Edits to a minibinder against a DUF692 domain-containing protein

The target was a DUF692 domain-containing protein from Gammaproteobacteria.

Target sequence: DEAHFDEADFIREVITRSGCGLLLDVNNLYVSCINHARDPLAYLDALPLRAVGEIHLAGFAEEIDSLGERLLIDNHGSPVDQAVWTLYQRTLERTGPMATLIERDNHLPALAELVKEARLTERYLSSSQVQP

Starting binder sequence: RRRRSDSDRRRITFIAYSDEILRRLVSVLKELLEENGGKFSFYFRFVLREDDDDDDDTERSYSFQ

Backbone model:
Amino acid sequence: DEAHFDEADFIREVITRSGCGLLLDVNNLYVSCINHARDPLAYLDALPLRAVGEIHLAGFAEEIDSLGERLLIDNHGSPVDQAVWTLYQRTLERTGPMATLIERDNHLPALAELVKEARLTERYLSSSQVQP
Amino acid sequence: RRRRSDSDRRRITFIAYSDEILRRLVSVLKELLEENGGKFSFYFRFVLREDDDDDDDTERSYSFQ
Repeated sequence: DEAHFDEADFIREVITRSGCGLLLDVNNLYVSCINHARDPLAYLDALPLRAVGEIHLAGFAEEIDSLGERLLIDNHGSPVDQAVWTLYQRTLERTGPMATLIERDNHLPALAELVKEARLTERYLSSSQVQP
Repeated sequence: RRRRSDSDRRRITFIAYSDEILRRLVSVLKELLEENGGKFSFYFRFVLREDDDDDDDTERSYSFQ
């Protein structure tokens, strides 16, 4: 990676000049990192997390690309993967409690499944609040 | 081209807390992308979150190549 200007520095500069916040899509972060063989936690730690104002979660699908390697697709059509939940926990440890939305717009499941994911999200949020 | 290009691109979503911030955000993004000669291949999305008006959120999306 280039030492002077990387993705996280670009994001930080945009935020600094504009006064905007960051919507952190943990699923997309995970998918992108895996597809580019990067450590999701290291990338998370490089982001300007103090500017995060909202978190999104979703599921991904897995395929094999033309080179025979894993390709994760952020399609919002699967349950949130455990790896994404784990990364979400790490995110909350850094940001504190944060408004969170689960995106599911393909292969819609029964309501009970959506409620289950919402309740799991609430458990992570509660843990981050009472952890101190 | 490859059917997986969207899944390979980093998606970055910024939150604008007002129309003024949204306009600055778009201007800053254009300026920074010009300065860097298109070195980054991102999907940029903007979300407008105005807390003083209502509970409804407005979302706008832009793609830069």

All structures and binding outcomes described here were computational predictions, not measurements.

1. F14N, I15M and F44Y sharply decreased predicted affinity relative to the starting design, which served as the reference. Binder Phe14 had lain among target Ile11, Val14, Ile15, Cys20 and Leu22, binder Ile15 had paired with the backbone of target Gly21, and binder Phe44 had touched target Phe10. The variant could not be placed reliably. A small amide in Phe14's hydrophobic seat was a plausible cause, though not an isolated one.

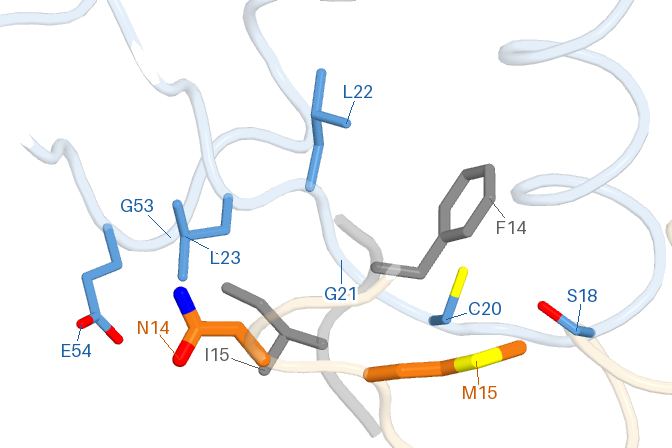
I15M and F14N laid onto the earlier pose near target Cys20, Gly21 and Leu22, with old side chains gray, new ones orange and target residues blue. Only one of the repeated predictions is pictured each time, with dashes for its possible hydrogen bonds; the text goes by what most predictions agree on, which may be fewer bonds.

2. R11N with I15H was predicted to be deleterious. In the binder's loop, Asn11 kept a backbone hydrogen bond to target Asn28 but lost arginine's salt bridge to Asp25. On the binder's first strand, His15 preserved the backbone pairing but exchanged contact with target Leu22 and Gly53 for Glu54. Either the missing charge or the poorer nonpolar fit could have accounted for the decline.

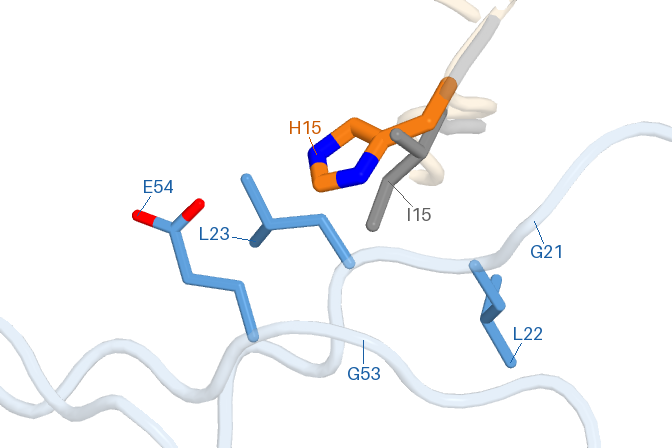
I15H beside target Gly21, Leu22, Leu23, Gly53 and Glu54.

3. R4L and R10Q were predicted to be neutral, and the reference stood. Binder Leu4 rested against target Leu71 as arginine had. Binder Gln10 only grazed the surface, giving up a salt bridge to target Glu7 and hydrogen bonds to Ser32 and Tyr43. Those bonds may have been worth little, or were offset by a new salt bridge between binder Glu35 and target Arg17.

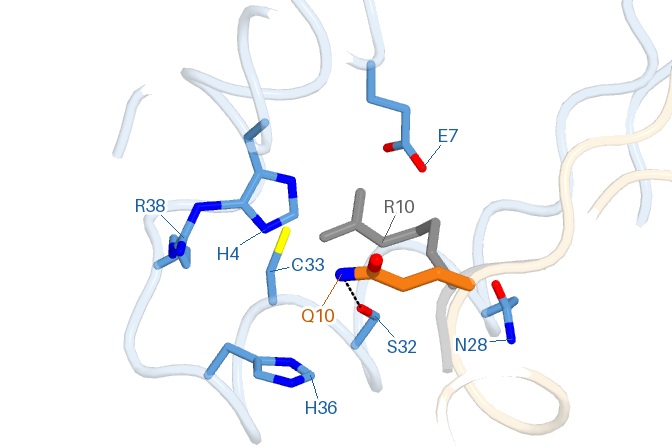
R10Q near target Glu7, Asn28, Ser32 and Arg38.

4. L25V with R49F left predicted affinity essentially unchanged and was not retained. In the binder's helix, the shorter Val25 still reached target Ser18 and Cys20. On its second strand, Phe49 could not maintain arginine's salt bridge to target Glu54, which suggested that this ion pair was dispensable.

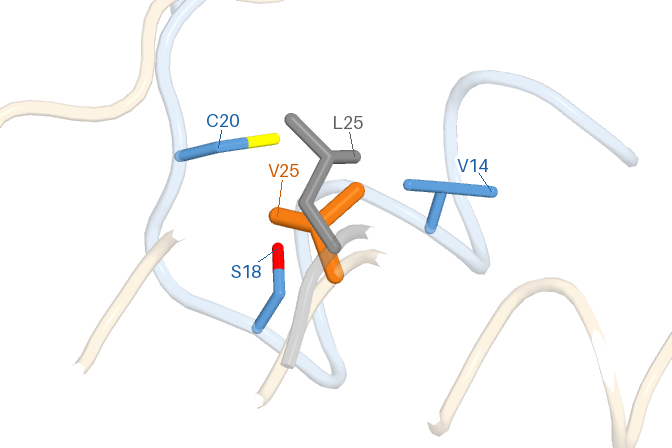
L25V facing target Val14, Ser18 and Cys20.

5. R4E, F14Y and Y17E together were predicted to be harmful. Binder Tyr14 kept most of phenylalanine's neighbours but lost target Ile11, perhaps because a hydroxyl suited that nonpolar site poorly. Both glutamates disengaged, binder position 4 from target Leu71 and position 17 from target Cys20 and Gly21. Each edit removed packing, so none could be singled out.

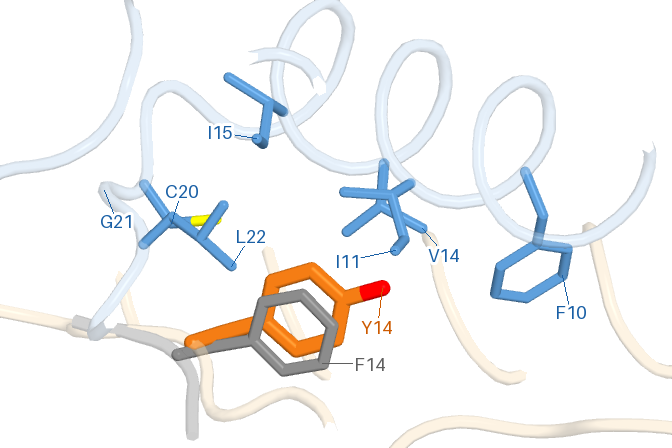
F14Y among target Ile11, Val14, Ile15, Cys20 and Leu22.

6. With I15W, V28I and F40Y, predicted affinity decreased steeply, and no dependable bound arrangement emerged. In the reference, binder Ile15 fitted against target Gly21, Leu22, Leu23 and Gly53, binder Val28 met target Arg17, and binder Phe40 covered target Asp6, Glu7 and Phe10. A bulky indole might have obstructed strand pairing, although the milder edits could also have contributed.

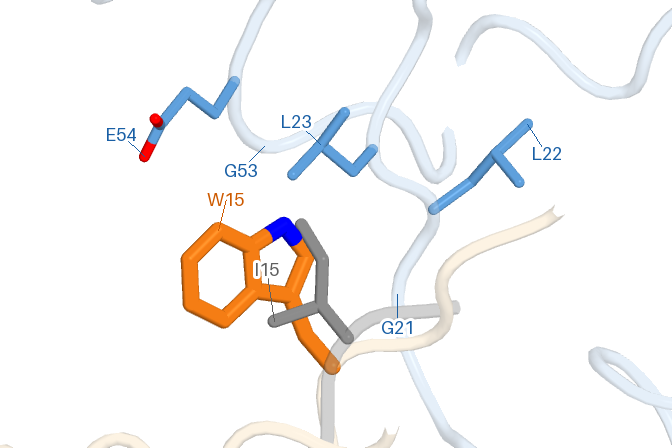
I15W with target Gly21, Leu22, Leu23 and Gly53.

7. I15H, L32N and F40V were predicted to be strongly deleterious, and the variant's position on the target was uncertain. Binder His15 had allowed strand pairing in variant 2, so the other edits probably added to the damage. Binder Leu32 had touched target Phe10, Glu13, Val14 and Arg17, and binder Phe40 had also met Phe10. Their replacements offered less hydrocarbon to cover this helix.

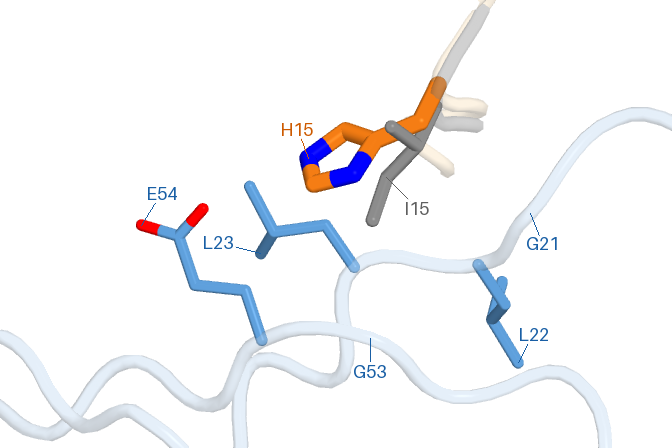
I15H near target Gly21, Leu23 and Glu54.

8. D8E, E31K and R49Q were predicted to be harmless but were not carried forward. Binder Glu8 stayed at the fringe near target His36, and binder Gln49 replaced the salt bridge to target Glu54 with a hydrogen bond. Reversing the charge at binder position 31 ended its pairing with target Arg17. Such ion pairs often yield little because they compete with water.

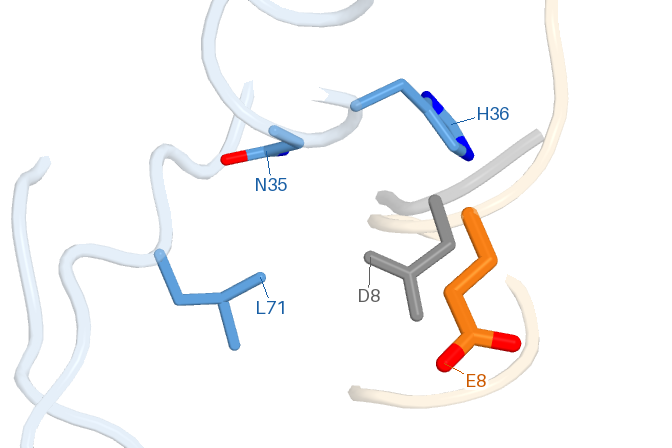
D8E near target Asn35, His36 and Leu71.

9. I12D with E31W decreased predicted affinity. Binder Asp12 still touched target Ile11 but no longer Glu7, while binder Trp31 lay against target Arg17 in place of a salt bridge. Binder Arg11 also lost its backbone bond to target Asn28. Since variant 8 had tolerated losing Glu31, the likelier problem was a carboxylate between nonpolar and acidic neighbours.

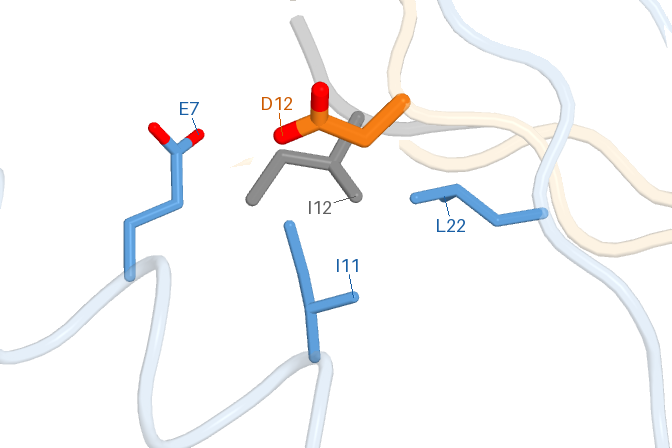
I12D beside target Glu7, Ile11 and Leu22.

10. I15K and F44M were predicted to be very harmful, leaving no trustworthy model of the new contacts. Lysine brought charge to the binder position that had lain against target Leu22 and Leu23, and methionine removed an aromatic partner of target Phe10. Either could have unsettled the hydrophobic centre of the interface.

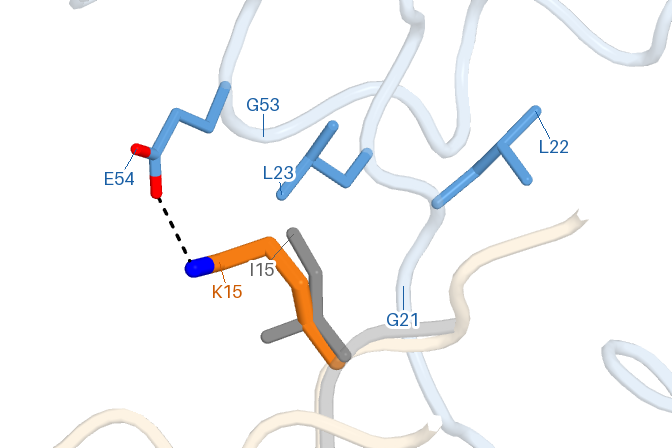
I15K with target Gly21, Leu22, Leu23 and Glu54.

11. D8E, R10M and S41D increased predicted affinity, and this variant became the reference. Binder Met10 kept contact with target Ser32 and Tyr43, shedding arginine's polar bonds but also its closeness to the like-charged target Arg38. Binder Glu8 remained marginal and Asp41 made no lasting contact, while binder Lys39 gained a salt bridge to target Asp6. Relief of repulsion with packing preserved, which Gln10 had not achieved, was one possible explanation.

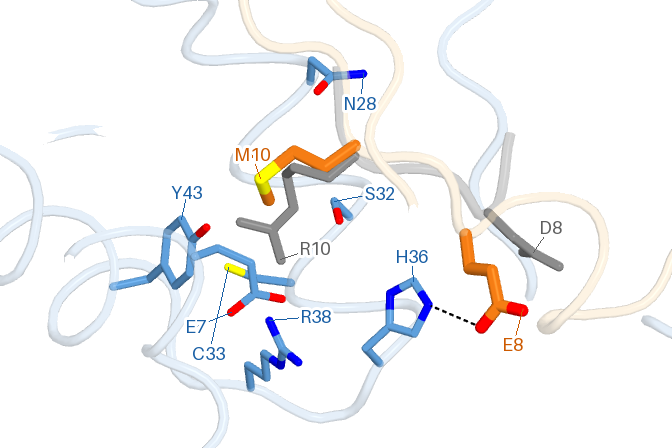
R10M and D8E near target Ser32, His36, Arg38 and Tyr43.

12. R11H, I15R and L29R brought a large decrease in predicted affinity. Binder His11 lacked the salt bridges that arginine made to target Asp25 and Asp74 in the new reference, and binder Arg29 abandoned target Phe10. Binder Arg15 kept its backbone pairing and reached target Glu54, but retained packing only with Leu23. The added ion pair evidently did not repay the combined losses.

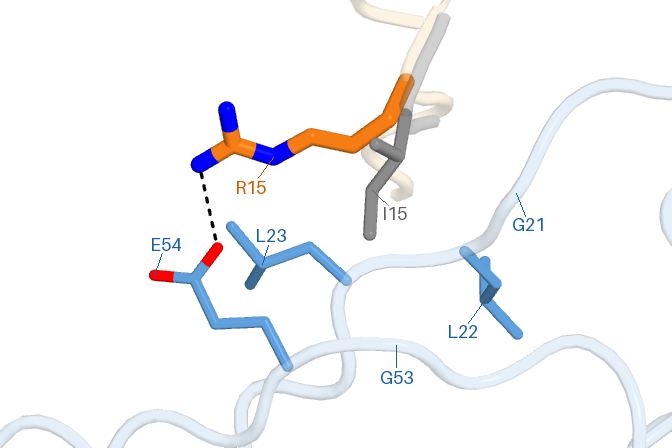
I15R beside target Gly21, Leu23 and Glu54.

13. The pair R11L and I21P was predicted to be deleterious. Binder Leu11 held the backbone bond to target Asn28 but could not engage the target aspartates. Binder Pro21 drew away from target Cys20, as did binder Phe14 and Tyr17. Besides the lost charge, proline may have altered how the binder's helix sat over this patch.

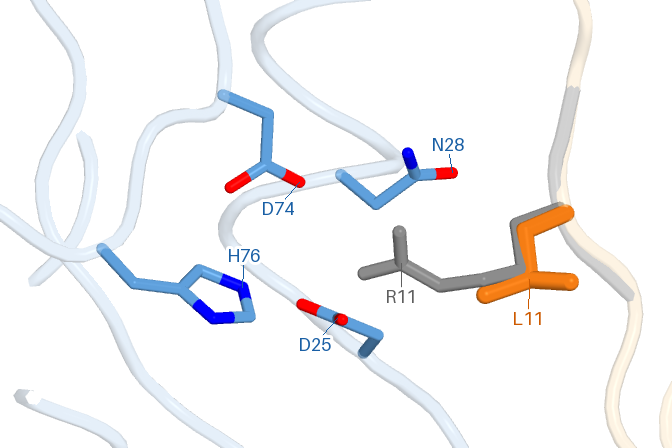
R11L near target Asp25, Asn28 and Asp74.

14. With R11A and F40Q, predicted affinity decreased. Binder Ala11 retained only the backbone bond to target Asn28, which needed no particular side chain. Binder Gln40 left target Asp6, Glu7 and Phe10, and the neighbouring Lys39 lost its salt bridge. The costs of removing a cation and a hydrophobic cover could not be separated.

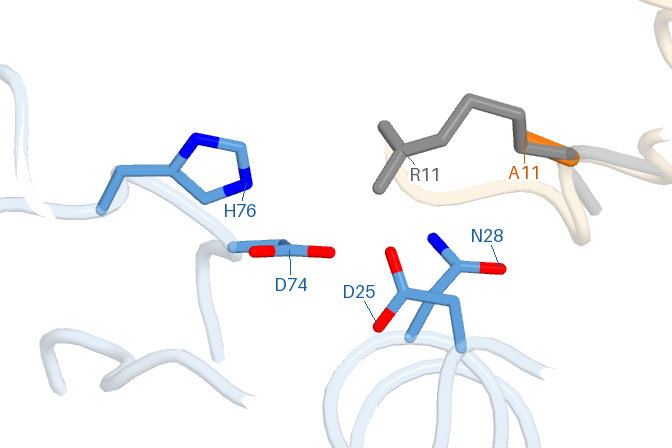
R11A near target Asp25, Asn28, Asp74 and His76.

15. R4E and R49E were predicted to be harmful. In the reference, binder Arg4 formed a salt bridge with target Glu69 and hydrogen bonds to the backbones of Asn35 and Arg70, all of which glutamate forfeited. Binder Glu49 sat close to target Glu54. Uncharged residues had been tolerated at position 49, so repulsion there probably mattered more than the missing bridge.

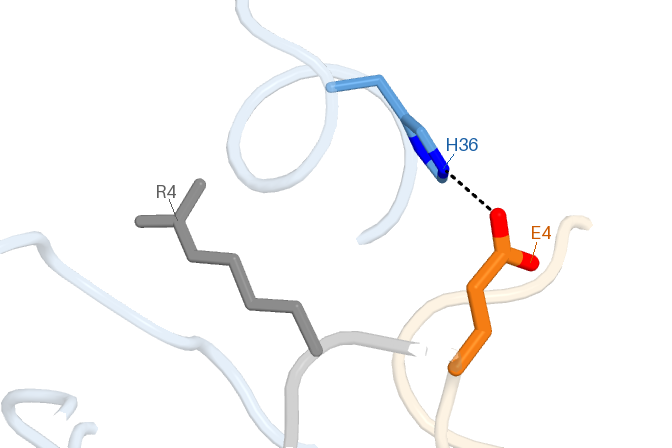
R4E near target His36, with the old binder laid onto the new pose.

16. L25M with L32A lowered predicted affinity. Binder Met25 preserved the contacts with target Ser18 and Cys20, as valine had. Binder Ala32 still met target Phe10 but fell short of Glu13, Val14 and Arg17. Thinner packing between the binder and target helices was therefore the more plausible cause.

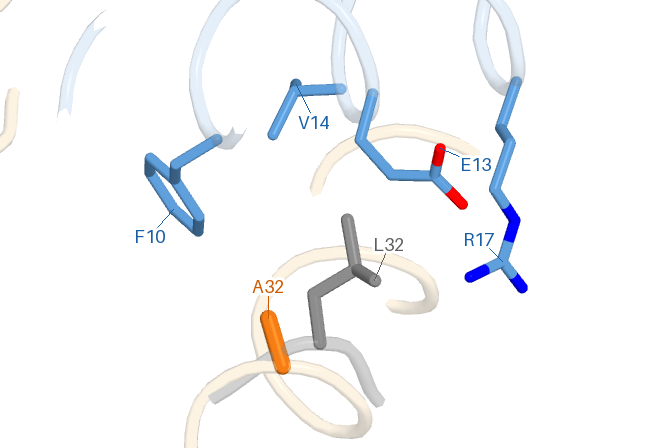
L32A facing target Phe10, Glu13, Val14 and Arg17.

17. F40L and V47I were predicted to be beneficial, and both entered the reference. Binder Leu40 only brushed target Phe5 and Phe10, and binder Ile47 remained barely within reach of target Leu23, so local contacts did not explain the gain. Farther away, binder Arg1 engaged target Ile64 and Asp65, and binder Arg2 paired with the backbone of target Ser66. Binder Arg11, however, lost its bridge to target Asp25.

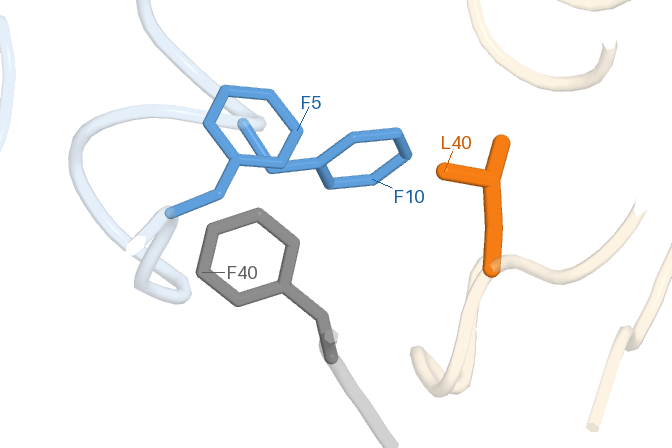
F40L near target Phe5 and Phe10, with the old binder laid onto the new pose.

18. R4L, E8A and N36Y decreased predicted affinity. Binder Leu4 lost arginine's contacts with target Asn35, Asp65, Glu69 and Leu71, and binder Arg1 released target Ile64 through Ser66. New contacts, including binder Ala8 with target Asn35 and binder Tyr36 with target Phe10, did not compensate. R4L had been tolerated in variant 3, perhaps because Arg4 then did much less.

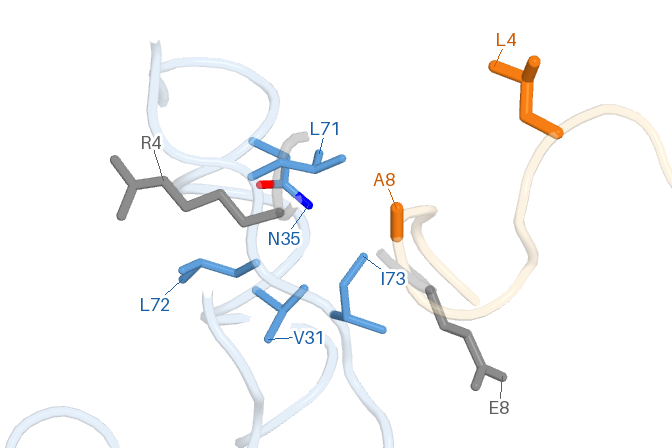
R4L and E8A near target Asn35, Leu71 and Ile73, with the old binder laid onto the new pose.

19. S7D, L29V and F42V were predicted to be deleterious. Binder Asp7 lost serine's contacts with target Asn35 and His36, and binder Val29 shifted from target Phe10 to Val14. Binder Val42 scarcely reached target Glu7, where phenylalanine had covered Asp6, Glu7 and Phe10. Uncovering Phe10 probably hurt, although binder Arg1 also came loose.

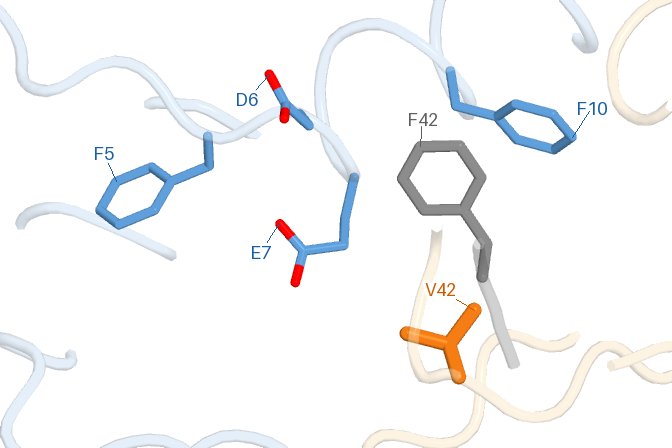
F42V near target Asp6, Glu7 and Phe10.

The best design was variant 17, which carried D8E, R10M, F40L, S41D and V47I and had much higher predicted affinity than the start.

Final binder sequence: RRRRSDSERMRITFIAYSDEILRRLVSVLKELLEENGGKLDFYFRFILREDDDDDDDTERSYSFQ

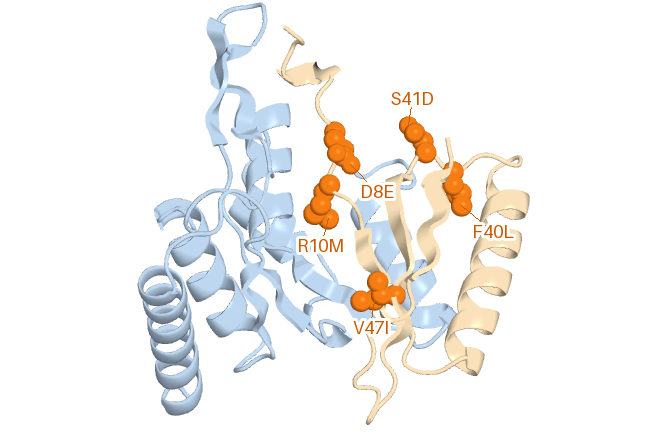
The final complex, with the target pale blue, the binder pale orange and side chains that differ from the start as orange spheres.

The predictions favored a binder strand paired through Thr13 and Ile15 with target Leu23 and Gly21, with hydrophobic side chains at binder positions 12, 14 and 15. Every variant replacing one of those side chains fared worse, though always alongside other edits. They also favored substantial nonpolar residues at binder positions 29, 32, 42 and 44 around target Phe10, while leucine sufficed at position 40.

In the binder's opening loop, the predictions favored arginine at positions 4 and 11, near acidic target residues, and accommodated uncharged methionine at position 10 against target Tyr43. Salt bridges from binder positions 31 and 49 appeared optional. The edits to avoid were those that put polar, charged or oversized side chains at the strand's hydrophobic positions, shrank Leu29, Leu32 or Phe42, or set acids opposite target Glu54 and Glu69.